# Antibody Fv variants against ThiS

The target was the thiamine biosynthesis protein ThiS from Actinomycetes.

Target sequence: MTTPTITVTLHGETTTLPACTVADIVARVTGTDNPQGVAIAVNNHVVVRSTWDQPLADGDTIEVLTAVQGG

Starting Fv, numbered sequentially along each chain: VH: EVQLVESGGGLVQPGGSLRLSCAASGFTISNALIHWVRQAPGKGLEWVASIELDEGYISYADSVKGRFTISADTSKNTAYLQMNSLRAEDTAVYYCARADFTEDSDGDPVLYFAYWGQGTLVTVSS VL: DIQMTQSPSSLSASVGDRVTITCRASQSIYNFLAWYQQKPGKAPKLLIYSADTLESGVPSRFSGSRSGTDFTLTISSLQPEDFATYYCQQTLSLSPPFTFGQGTKVEIK

Co-folded model of the target and the binder:
Amino acid sequence: MTTPTITVTLHGETTTLPACTVADIVARVTGTDNPQGVAIAVNNHVVVRSTWDQPLADGDTIEVLTAVQGG
Amino acid sequence: EVQLVESGGGLVQPGGSLRLSCAASGFTISNALIHWVRQAPGKGLEWVASIELDEGYISYADSVKGRFTISADTSKNTAYLQMNSLRAEDTAVYYCARADFTEDSDGDPVLYFAYWGQGTLVTVSS
Amino acid sequence: DIQMTQSPSSLSASVGDRVTITCRASQSIYNFLAWYQQKPGKAPKLLIYSADTLESGVPSRFSGSRSGTDFTLTISSLQPEDFATYYCQQTLSLSPPFTFGQGTKVEIK
Repeated sequence: MTTPTITVTLHGETTTLPACTVADIVARVTGTDNPQGVAIAVNNHVVVRSTWDQPLADGDTIEVLTAVQGG
Repeated sequence: EVQLVESGGGLVQPGGSLRLSCAASGFTISNALIHWVRQAPGKGLEWVASIELDEGYISYADSVKGRFTISADTSKNTAYLQMNSLRAEDTAVYYCARADFTEDSDGDPVLYFAYWGQGTLVTVSS
Repeated sequence: DIQMTQSPSSLSASVGDRVTITCRASQSIYNFLAWYQQKPGKAPKLLIYSADTLESGVPSRFSGSRSGTDFTLTISSLQPEDFATYYCQQTLSLSPPFTFGQGTKVEIK
């Protein structure tokens, strides 16, 4: 009956979600599946796009960081 | 022209306090990732603290946690490092740096420190 | 925590020599690796980012490469202005962020 849920921290705010992937969180936070000018970090590691299909786990911490784009 | 200029270093006794400033020009610090990195005499580089104001990101090295506070004032376009309870091992040149990124061929952001200030010396000695 | 083990800690070389400096990460950091040059009394200067991409204005005698968790900075023909200390830095982890190798001092033989 119940879909598994996870509790994650997004910029210090606890959020309960159905079990999902990094890609799902990126889409939720940025409004796009191809964000520009941002880095996405899970548990303090920048997440490369090839691993966005990885499931998030209960207790994961997610950060969205902006940095000045260099040359 | 992007510039970072540190100031506020000096000689202080153990247990004392100093506030370092990192004045930025050529960019707005509110949307930048700013770091303090220190280098003890004759030693390597050690990251100290980071701030990114727009996302509310702040982080500290274990060696300074609870004693140092990083902050920024957008009206002055300046980042600060408040250093309290200073110890002899805090003696170092303190640099501020701006992290930039670029996207690699897979579209992944790769971060690096393209701009550094000239550094300001902090000496903690009786 | 990601540890960066840089080798050698120092080396002596002559102008014209090929110099190779190695940095090993304790776990995969993909291409999230930068190289910096530092001369006495000066701030570090970025040479290479993304493991193998040369920063604008850096001479082509500098190059970077990656094999798994091993990263190499190569100076193909050492010049007098290249005597300095070199640092690698991982930029994958944000806690602690941006771990540096301990540095490699390149000295005149």

All structures and binding effects described here were computed, not measured.

## Arginine in place of heavy-chain Glu52, aspartate in place of heavy-chain Tyr112, phenylalanine in place of light-chain Leu94

This variant underperformed the starting sequence in silico. Glu52 (CDR-H2) had hydrogen-bonded to target Thr66, Tyr112 (CDR-H3) had grazed target Gly70 and Gly71, and Leu94 (CDR-L3) had lain against target Asn44 and Leu65. The variant could not be placed reliably, leaving charge changes and added bulk as possible causes.

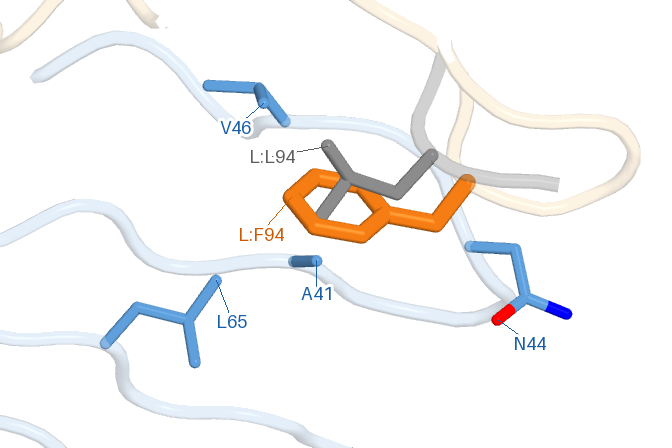
Phenylalanine in place of light-chain Leu94 near target Asn44 and Leu65, with the old side chain gray, the new one orange and the target blue. Here and below, any dashes link polar atoms that lie close in one sampled model; some don't hold up in repeat predictions, and the text doesn't count them.

## Serine in place of light-chain Pro96

Computed binding went up, and this variant became the parent sequence. Neither residue at this CDR-L3 position kept steady contact with the target, so contacts did not explain the gain. Removing the proline ring may have relaxed the loop.

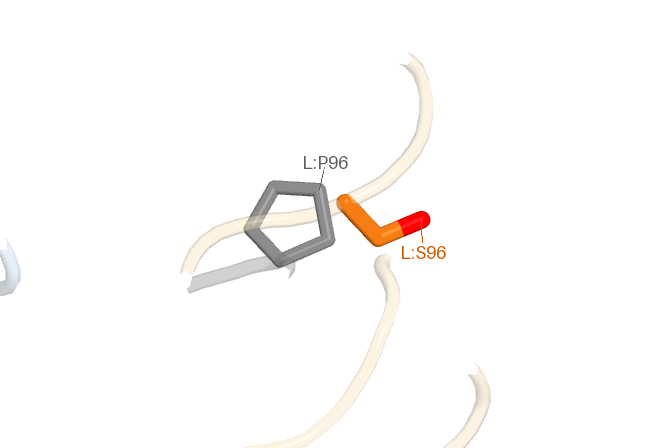
Serine in place of light-chain Pro96, with no target residue close enough to draw.

## Asparagine in place of heavy-chain Asp108, serine in place of heavy-chain Pro109, phenylalanine in place of light-chain Leu92

These substitutions were predicted to destabilize the complex. In CDR-H3, Asp108 had touched target Val48 and Arg49, and Pro109 target Ala39. Leu92 (CDR-L3) had rested on target His45 and Val46. Without a dependable model, no single substitution could be blamed.

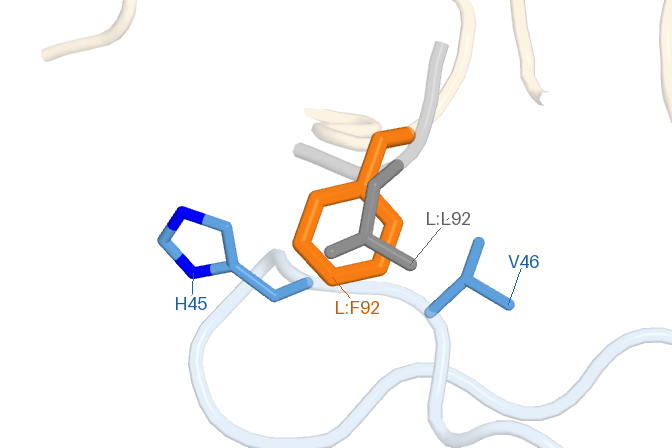
Phenylalanine in place of light-chain Leu92 beside target His45 and Val46.

## Isoleucine in place of heavy-chain Leu33, glutamate in place of light-chain Thr91, phenylalanine in place of light-chain Leu94

Computed binding fell sharply. Leu33 (CDR-H1) and Thr91 (CDR-L3) had only brushed target Ala67 and Val46, respectively, while Leu94 had shared a backbone hydrogen bond with target Asn44. The new arrangement was uncertain, though a charge beside nonpolar Val46 may have been costly.

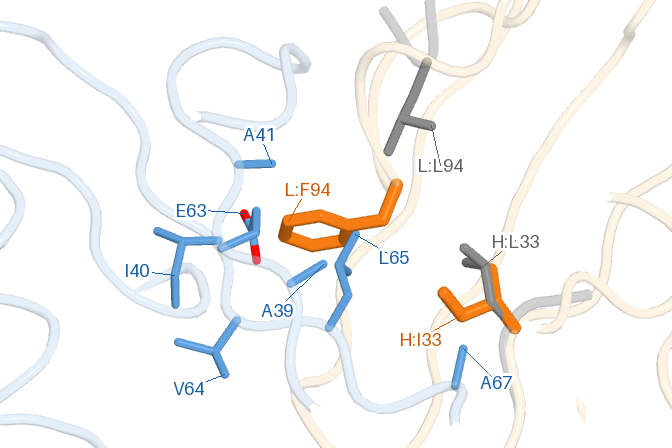
Phenylalanine in place of light-chain Leu94 and isoleucine in place of heavy-chain Leu33, overlaid on the earlier pose near target Leu65 and Ala67.

## Alanine in place of heavy-chain Arg98, serine in place of heavy-chain Glu103, leucine in place of light-chain Phe32

By the model, this variant was less likely to bind. In CDR-H3, Arg98 had lacked steady target contact, and Glu103 had hydrogen-bonded to the backbone of target Gly37. Phe32 (CDR-L1) had covered target Val46 and Val48. No clear pose emerged, but leucine might have covered those valines less fully.

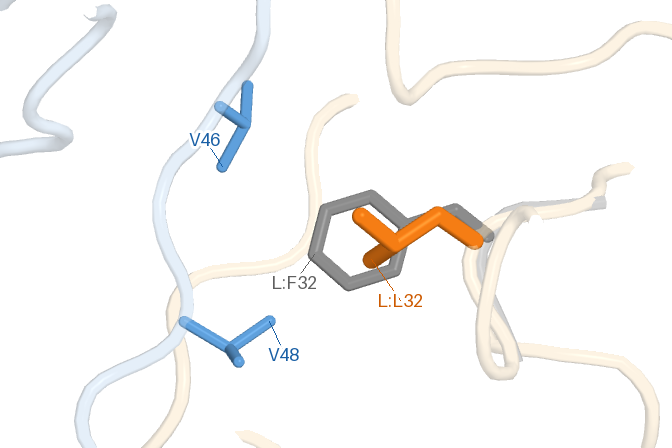
Leucine in place of light-chain Phe32 beside target Val46 and Val48.

## Asparagine in place of heavy-chain Asp108

Alone, this substitution underperformed in silico. Asparagine kept the contact with target Val48 and the hydrogen bond to the backbone of target Arg49, but stopped packing against that arginine. The neutral amide perhaps gave up an attraction to its positive charge.

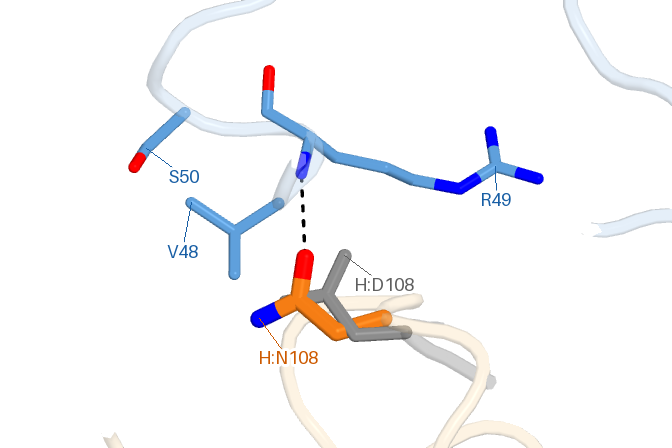
Asparagine in place of heavy-chain Asp108 near target Val48, Arg49 and Ser50.

## Asparagine in place of heavy-chain Tyr57, glutamine in place of heavy-chain Arg98, phenylalanine in place of heavy-chain Asp100

The variant was predicted to destabilize the complex greatly, and its pose was unresolved. Tyr57 (CDR-H2) had lain across target Glu63 and Leu65, a surface a small amide would probably cover poorly. Arg98 and Asp100 had made no steady target contact but might have shaped CDR-H3.

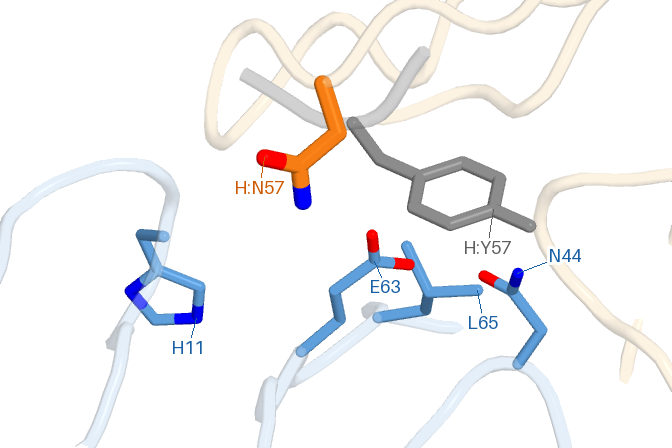
Asparagine in place of heavy-chain Tyr57 near target Glu63 and Leu65.

## Leucine in place of heavy-chain Glu55, leucine in place of heavy-chain Pro109, valine in place of light-chain Leu92

Computed binding went down. Glu55 (CDR-H2) had hydrogen-bonded to target His11 and touched target Val64, and a leucine side chain cannot make such a bond. The substitutions also replaced the side chains facing target Ala39, His45 and Val46. No trustworthy structure showed which change mattered.

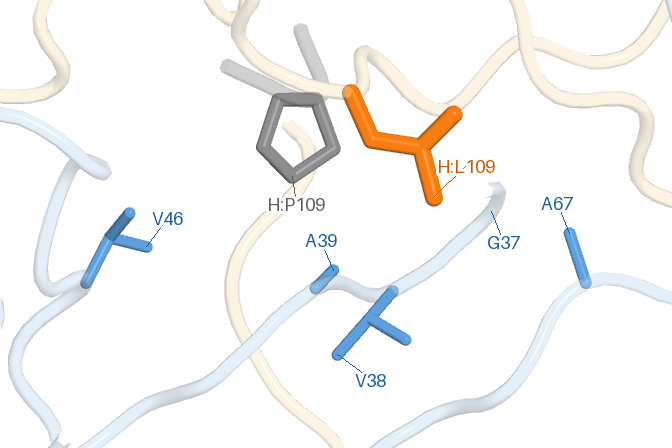
Leucine in place of heavy-chain Pro109 near target Val38 and Ala39.

## Glutamine in place of heavy-chain Glu52, valine in place of heavy-chain Phe101, serine in place of heavy-chain Pro109

This variant outperformed the parent sequence in silico and replaced it. Gln52 hydrogen-bonded to the backbone of target Thr66. Val101 (CDR-H3) covered less than phenylalanine had, keeping target Gly37 and Ala67, but formed backbone hydrogen bonds with target Val68 and Gly70. Ser109 stayed against target Ala39 and added a hydrogen bond to the backbone of target Val38.

Elsewhere, heavy-chain Asp100 reached target Val68 and heavy-chain Glu103 reached target Gln36 and Gln69, while heavy-chain Asp108 stopped packing against target Arg49. CDR-H3 may have settled better along the target backbone, though no substitution could be credited alone.

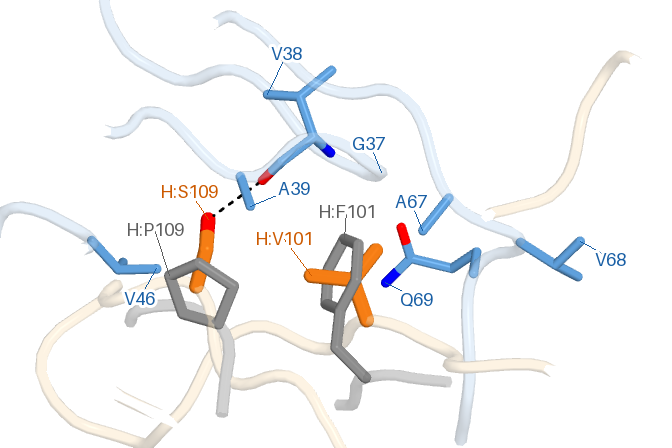
Valine in place of heavy-chain Phe101 and serine in place of heavy-chain Pro109 near target Gly37, Val38, Ala39 and Val68.

## Asparagine in place of heavy-chain Asp108

In the new parent sequence, this substitution left computed binding about level and was not kept. Both residues touched target Val48 and hydrogen-bonded to the backbone of target Arg49. With the packing against Arg49 already gone, the charge may have mattered less.

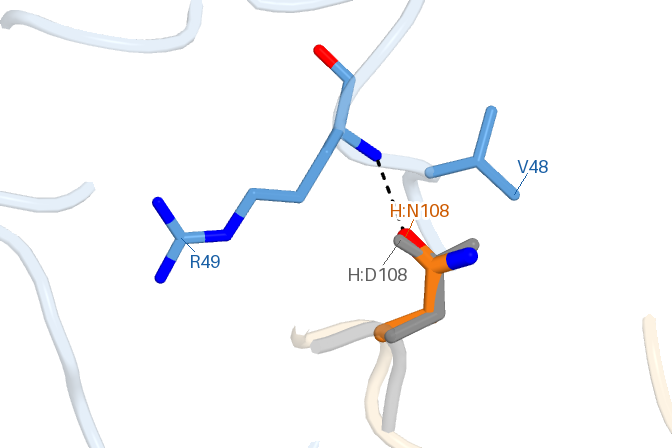
Asparagine in place of heavy-chain Asp108 beside target Val48 and Arg49.

## Histidine in place of heavy-chain Arg98, glycine in place of heavy-chain Glu103, tyrosine in place of heavy-chain Asp108

The model rated this variant far less likely to bind and could not position it with confidence. Arg98 had touched target Val68, and Glu103 had engaged target Gln36, Gly37 and Gln69. Glycine removed that side chain, while tyrosine may have been too large beside target Val48 and Arg49.

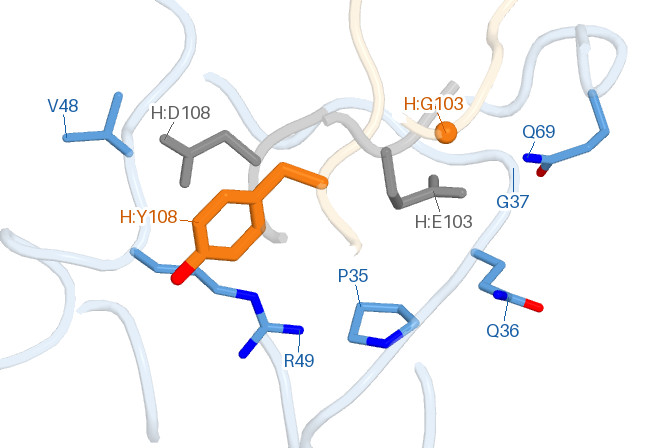
Tyrosine in place of heavy-chain Asp108 and glycine in place of heavy-chain Glu103, overlaid on the earlier pose near target Gln36, Val48, Arg49 and Gln69.

## Histidine in place of heavy-chain Asp108, isoleucine in place of heavy-chain Tyr112, tyrosine in place of light-chain Phe32

This combination underperformed badly in silico, with no reliable pose. Tyr112 had hydrogen-bonded to the backbone of target Gly71, which an isoleucine side chain cannot do. A ring at heavy-chain position 108, or a light-chain hydroxyl beside target Val46 and Val48, may also have fitted poorly.

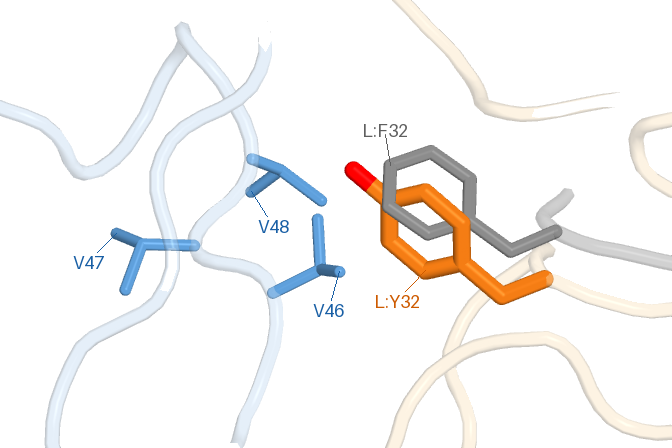
Tyrosine in place of light-chain Phe32 near target Val46 and Val48.

## Arginine in place of heavy-chain Glu55

Computed binding declined. Glu55 had packed against target Leu65 and Thr66 and hydrogen-bonded to the latter. Arginine kept a bond to Thr66 but lay against target His11 and Val64, bonding to the Val64 backbone. Despite new heavy-chain contacts with target Val38 and Val68, heavy-chain Val101 lost both backbone hydrogen bonds and Asp100 left target Val68. The longer side chain may have shifted the Fv.

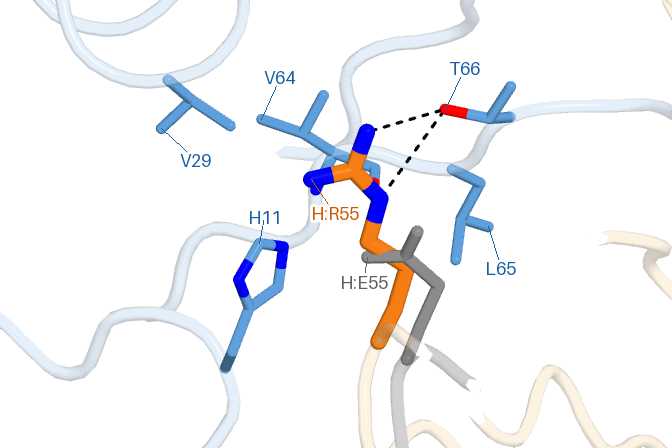
Arginine in place of heavy-chain Glu55 near target His11, Val64 and Thr66.

## Arginine in place of heavy-chain Tyr57

This substitution was predicted to destabilize the complex severely, leaving no credible pose. Although arginine could in principle pair with target Glu63, the result suggested that a flat ring across Glu63 and Leu65 mattered more than complementary charge.

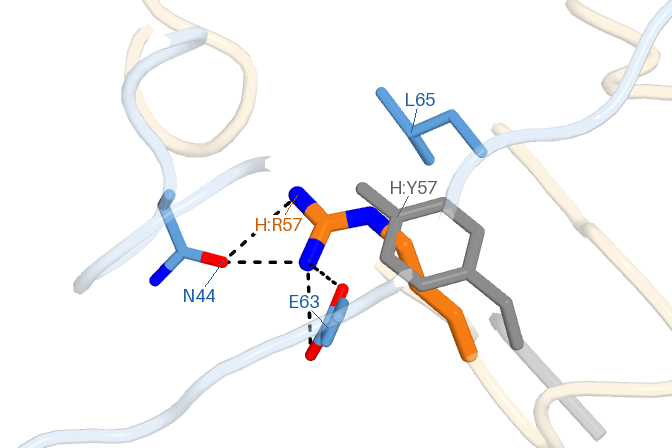
Arginine in place of heavy-chain Tyr57 near target Glu63 and Leu65.

## Lysine in place of heavy-chain Leu111

Computed binding dropped steeply. Leu111 (CDR-H3) had rested on target Ala39. The variant's placement was uncertain, but burying a charged amine against this nonpolar patch was a plausible cause.

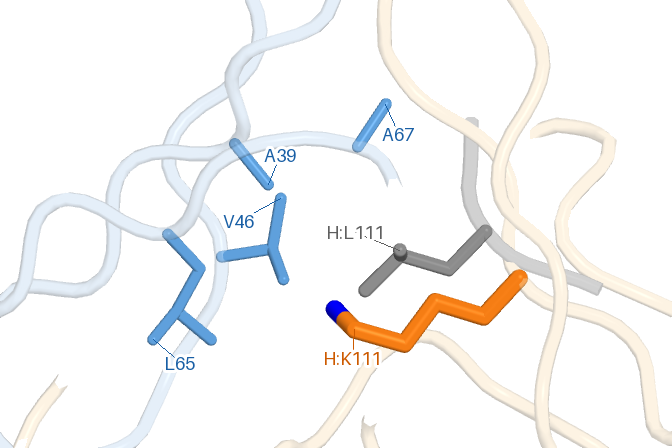
Lysine in place of heavy-chain Leu111 near target Ala39, Val46, Leu65 and Ala67.

## Alanine in place of heavy-chain Glu55

By the model, this variant was much less likely to bind. Alanine lost the hydrogen bond to target Thr66 and only skimmed the nearby residues. Heavy-chain Gln52 gained contact with target Leu65, but the Asp100 contact and Val101 backbone bonds vanished, as with arginine. Glu55 therefore seemed to help hold CDR-H3 in register.

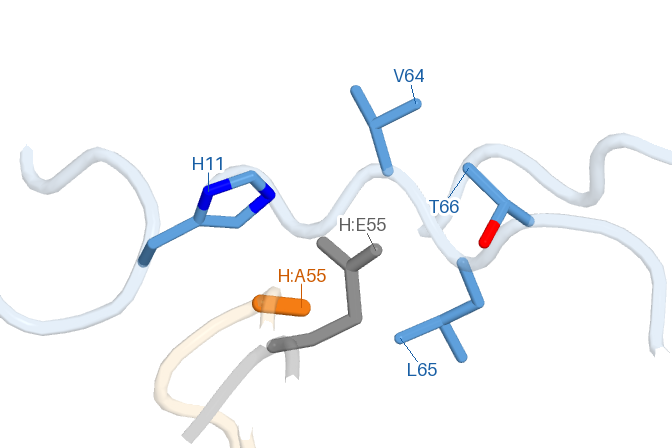
Alanine in place of heavy-chain Glu55 near target His11, Val64, Leu65 and Thr66.

## Tyrosine in place of heavy-chain Thr102, asparagine in place of heavy-chain Asp108, serine in place of light-chain Thr91

These substitutions were predicted to stabilize the complex and were carried forward. Thr102 (CDR-H3) had barely reached the target's tail, whereas tyrosine lay against Gly70 and Gly71, whose exposed backbone suits a flat ring. Asn108 and Ser91 preserved their predecessors' contacts. Heavy-chain Val101 gained target Val38 and light-chain Leu94 gained target Ala41, while heavy-chain Glu103 lost its contacts. Tyrosine was a plausible contributor but was never tested alone.

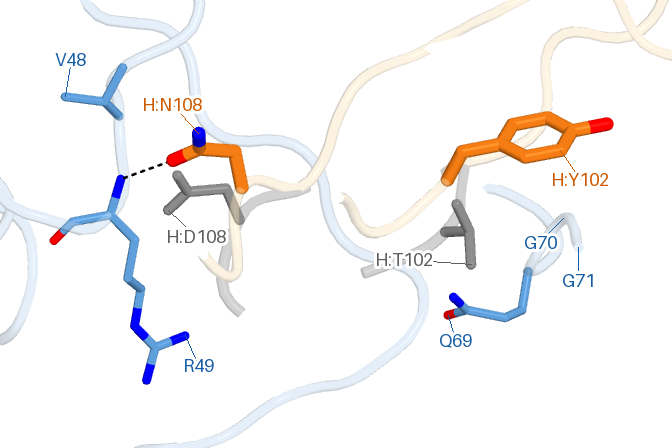
Asparagine in place of heavy-chain Asp108 and tyrosine in place of heavy-chain Thr102 near target Val48, Arg49, Gly70 and Gly71.

## Threonine in place of heavy-chain Val101, arginine in place of heavy-chain Ser109, glycine in place of light-chain Leu92

The variant underperformed by a wide margin in silico. Thr101 kept the backbone bonds and added a hydrogen bond to target Gly37, but lost target Val38 and Ala67. Arg109 hydrogen-bonded to target Asn34 and the Pro35 backbone. Gly92 retained its backbone bond with target Val46 but lost target His45. The added polar contacts apparently did not repay the lost packing.

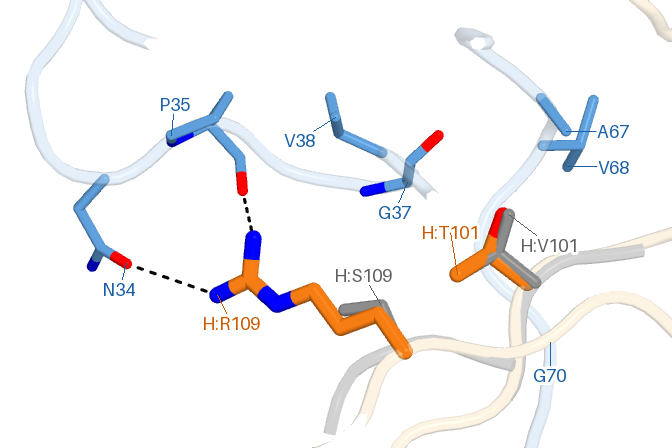
Threonine in place of heavy-chain Val101 and arginine in place of heavy-chain Ser109 near target Asn34, Pro35, Gly37 and Ala67.

## The final sequence and what the predictions favored

The best design carried heavy-chain Gln52, Val101, Tyr102, Asn108 and Ser109, with light-chain Ser91 and Ser96. It far outperformed the starting Fv in silico, with a confidently modelled interface.

Final sequence: VH: EVQLVESGGGLVQPGGSLRLSCAASGFTISNALIHWVRQAPGKGLEWVASIQLDEGYISYADSVKGRFTISADTSKNTAYLQMNSLRAEDTAVYYCARADVYEDSDGNSVLYFAYWGQGTLVTVSS VL: DIQMTQSPSSLSASVGDRVTITCRASQSIYNFLAWYQQKPGKAPKLLIYSADTLESGVPSRFSGSRSGTDFTLTISSLQPEDFATYYCQQSLSLSSPFTFGQGTKVEIK

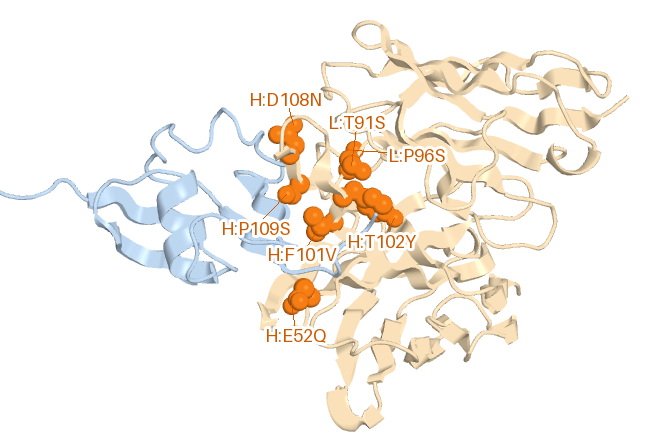
The final complex, with the target pale blue, the Fv pale orange and the substituted side chains as orange spheres.

The predictions favored a binder that followed the target's exposed backbone and covered its small nonpolar residues. On the heavy chain, this meant glutamine at 52 and glutamate at 55 bonding to target Thr66, a ring at 57 over target Glu63 and Leu65, and leucine at 111 on target Ala39. Compact, nonpolar Val101 paired its backbone with target Val68 and Gly70, Tyr102 covered the terminal glycines, and aspartate or asparagine at 108 bonded to the backbone of target Arg49.

On the light chain, the favored design kept Tyr30 and Phe32 over the target's Val46 and Val48 patch, with Leu92 and Leu94 making backbone bonds to target Val46 and Asn44.

The clearest substitutions to avoid, by the model, were arginine or alanine at heavy-chain 55, arginine at 57 and lysine at 111. Rings at heavy-chain 108 or light-chain 94, and replacements for light-chain Phe32 or Leu92, also appeared disfavored, though these were tested only in combination.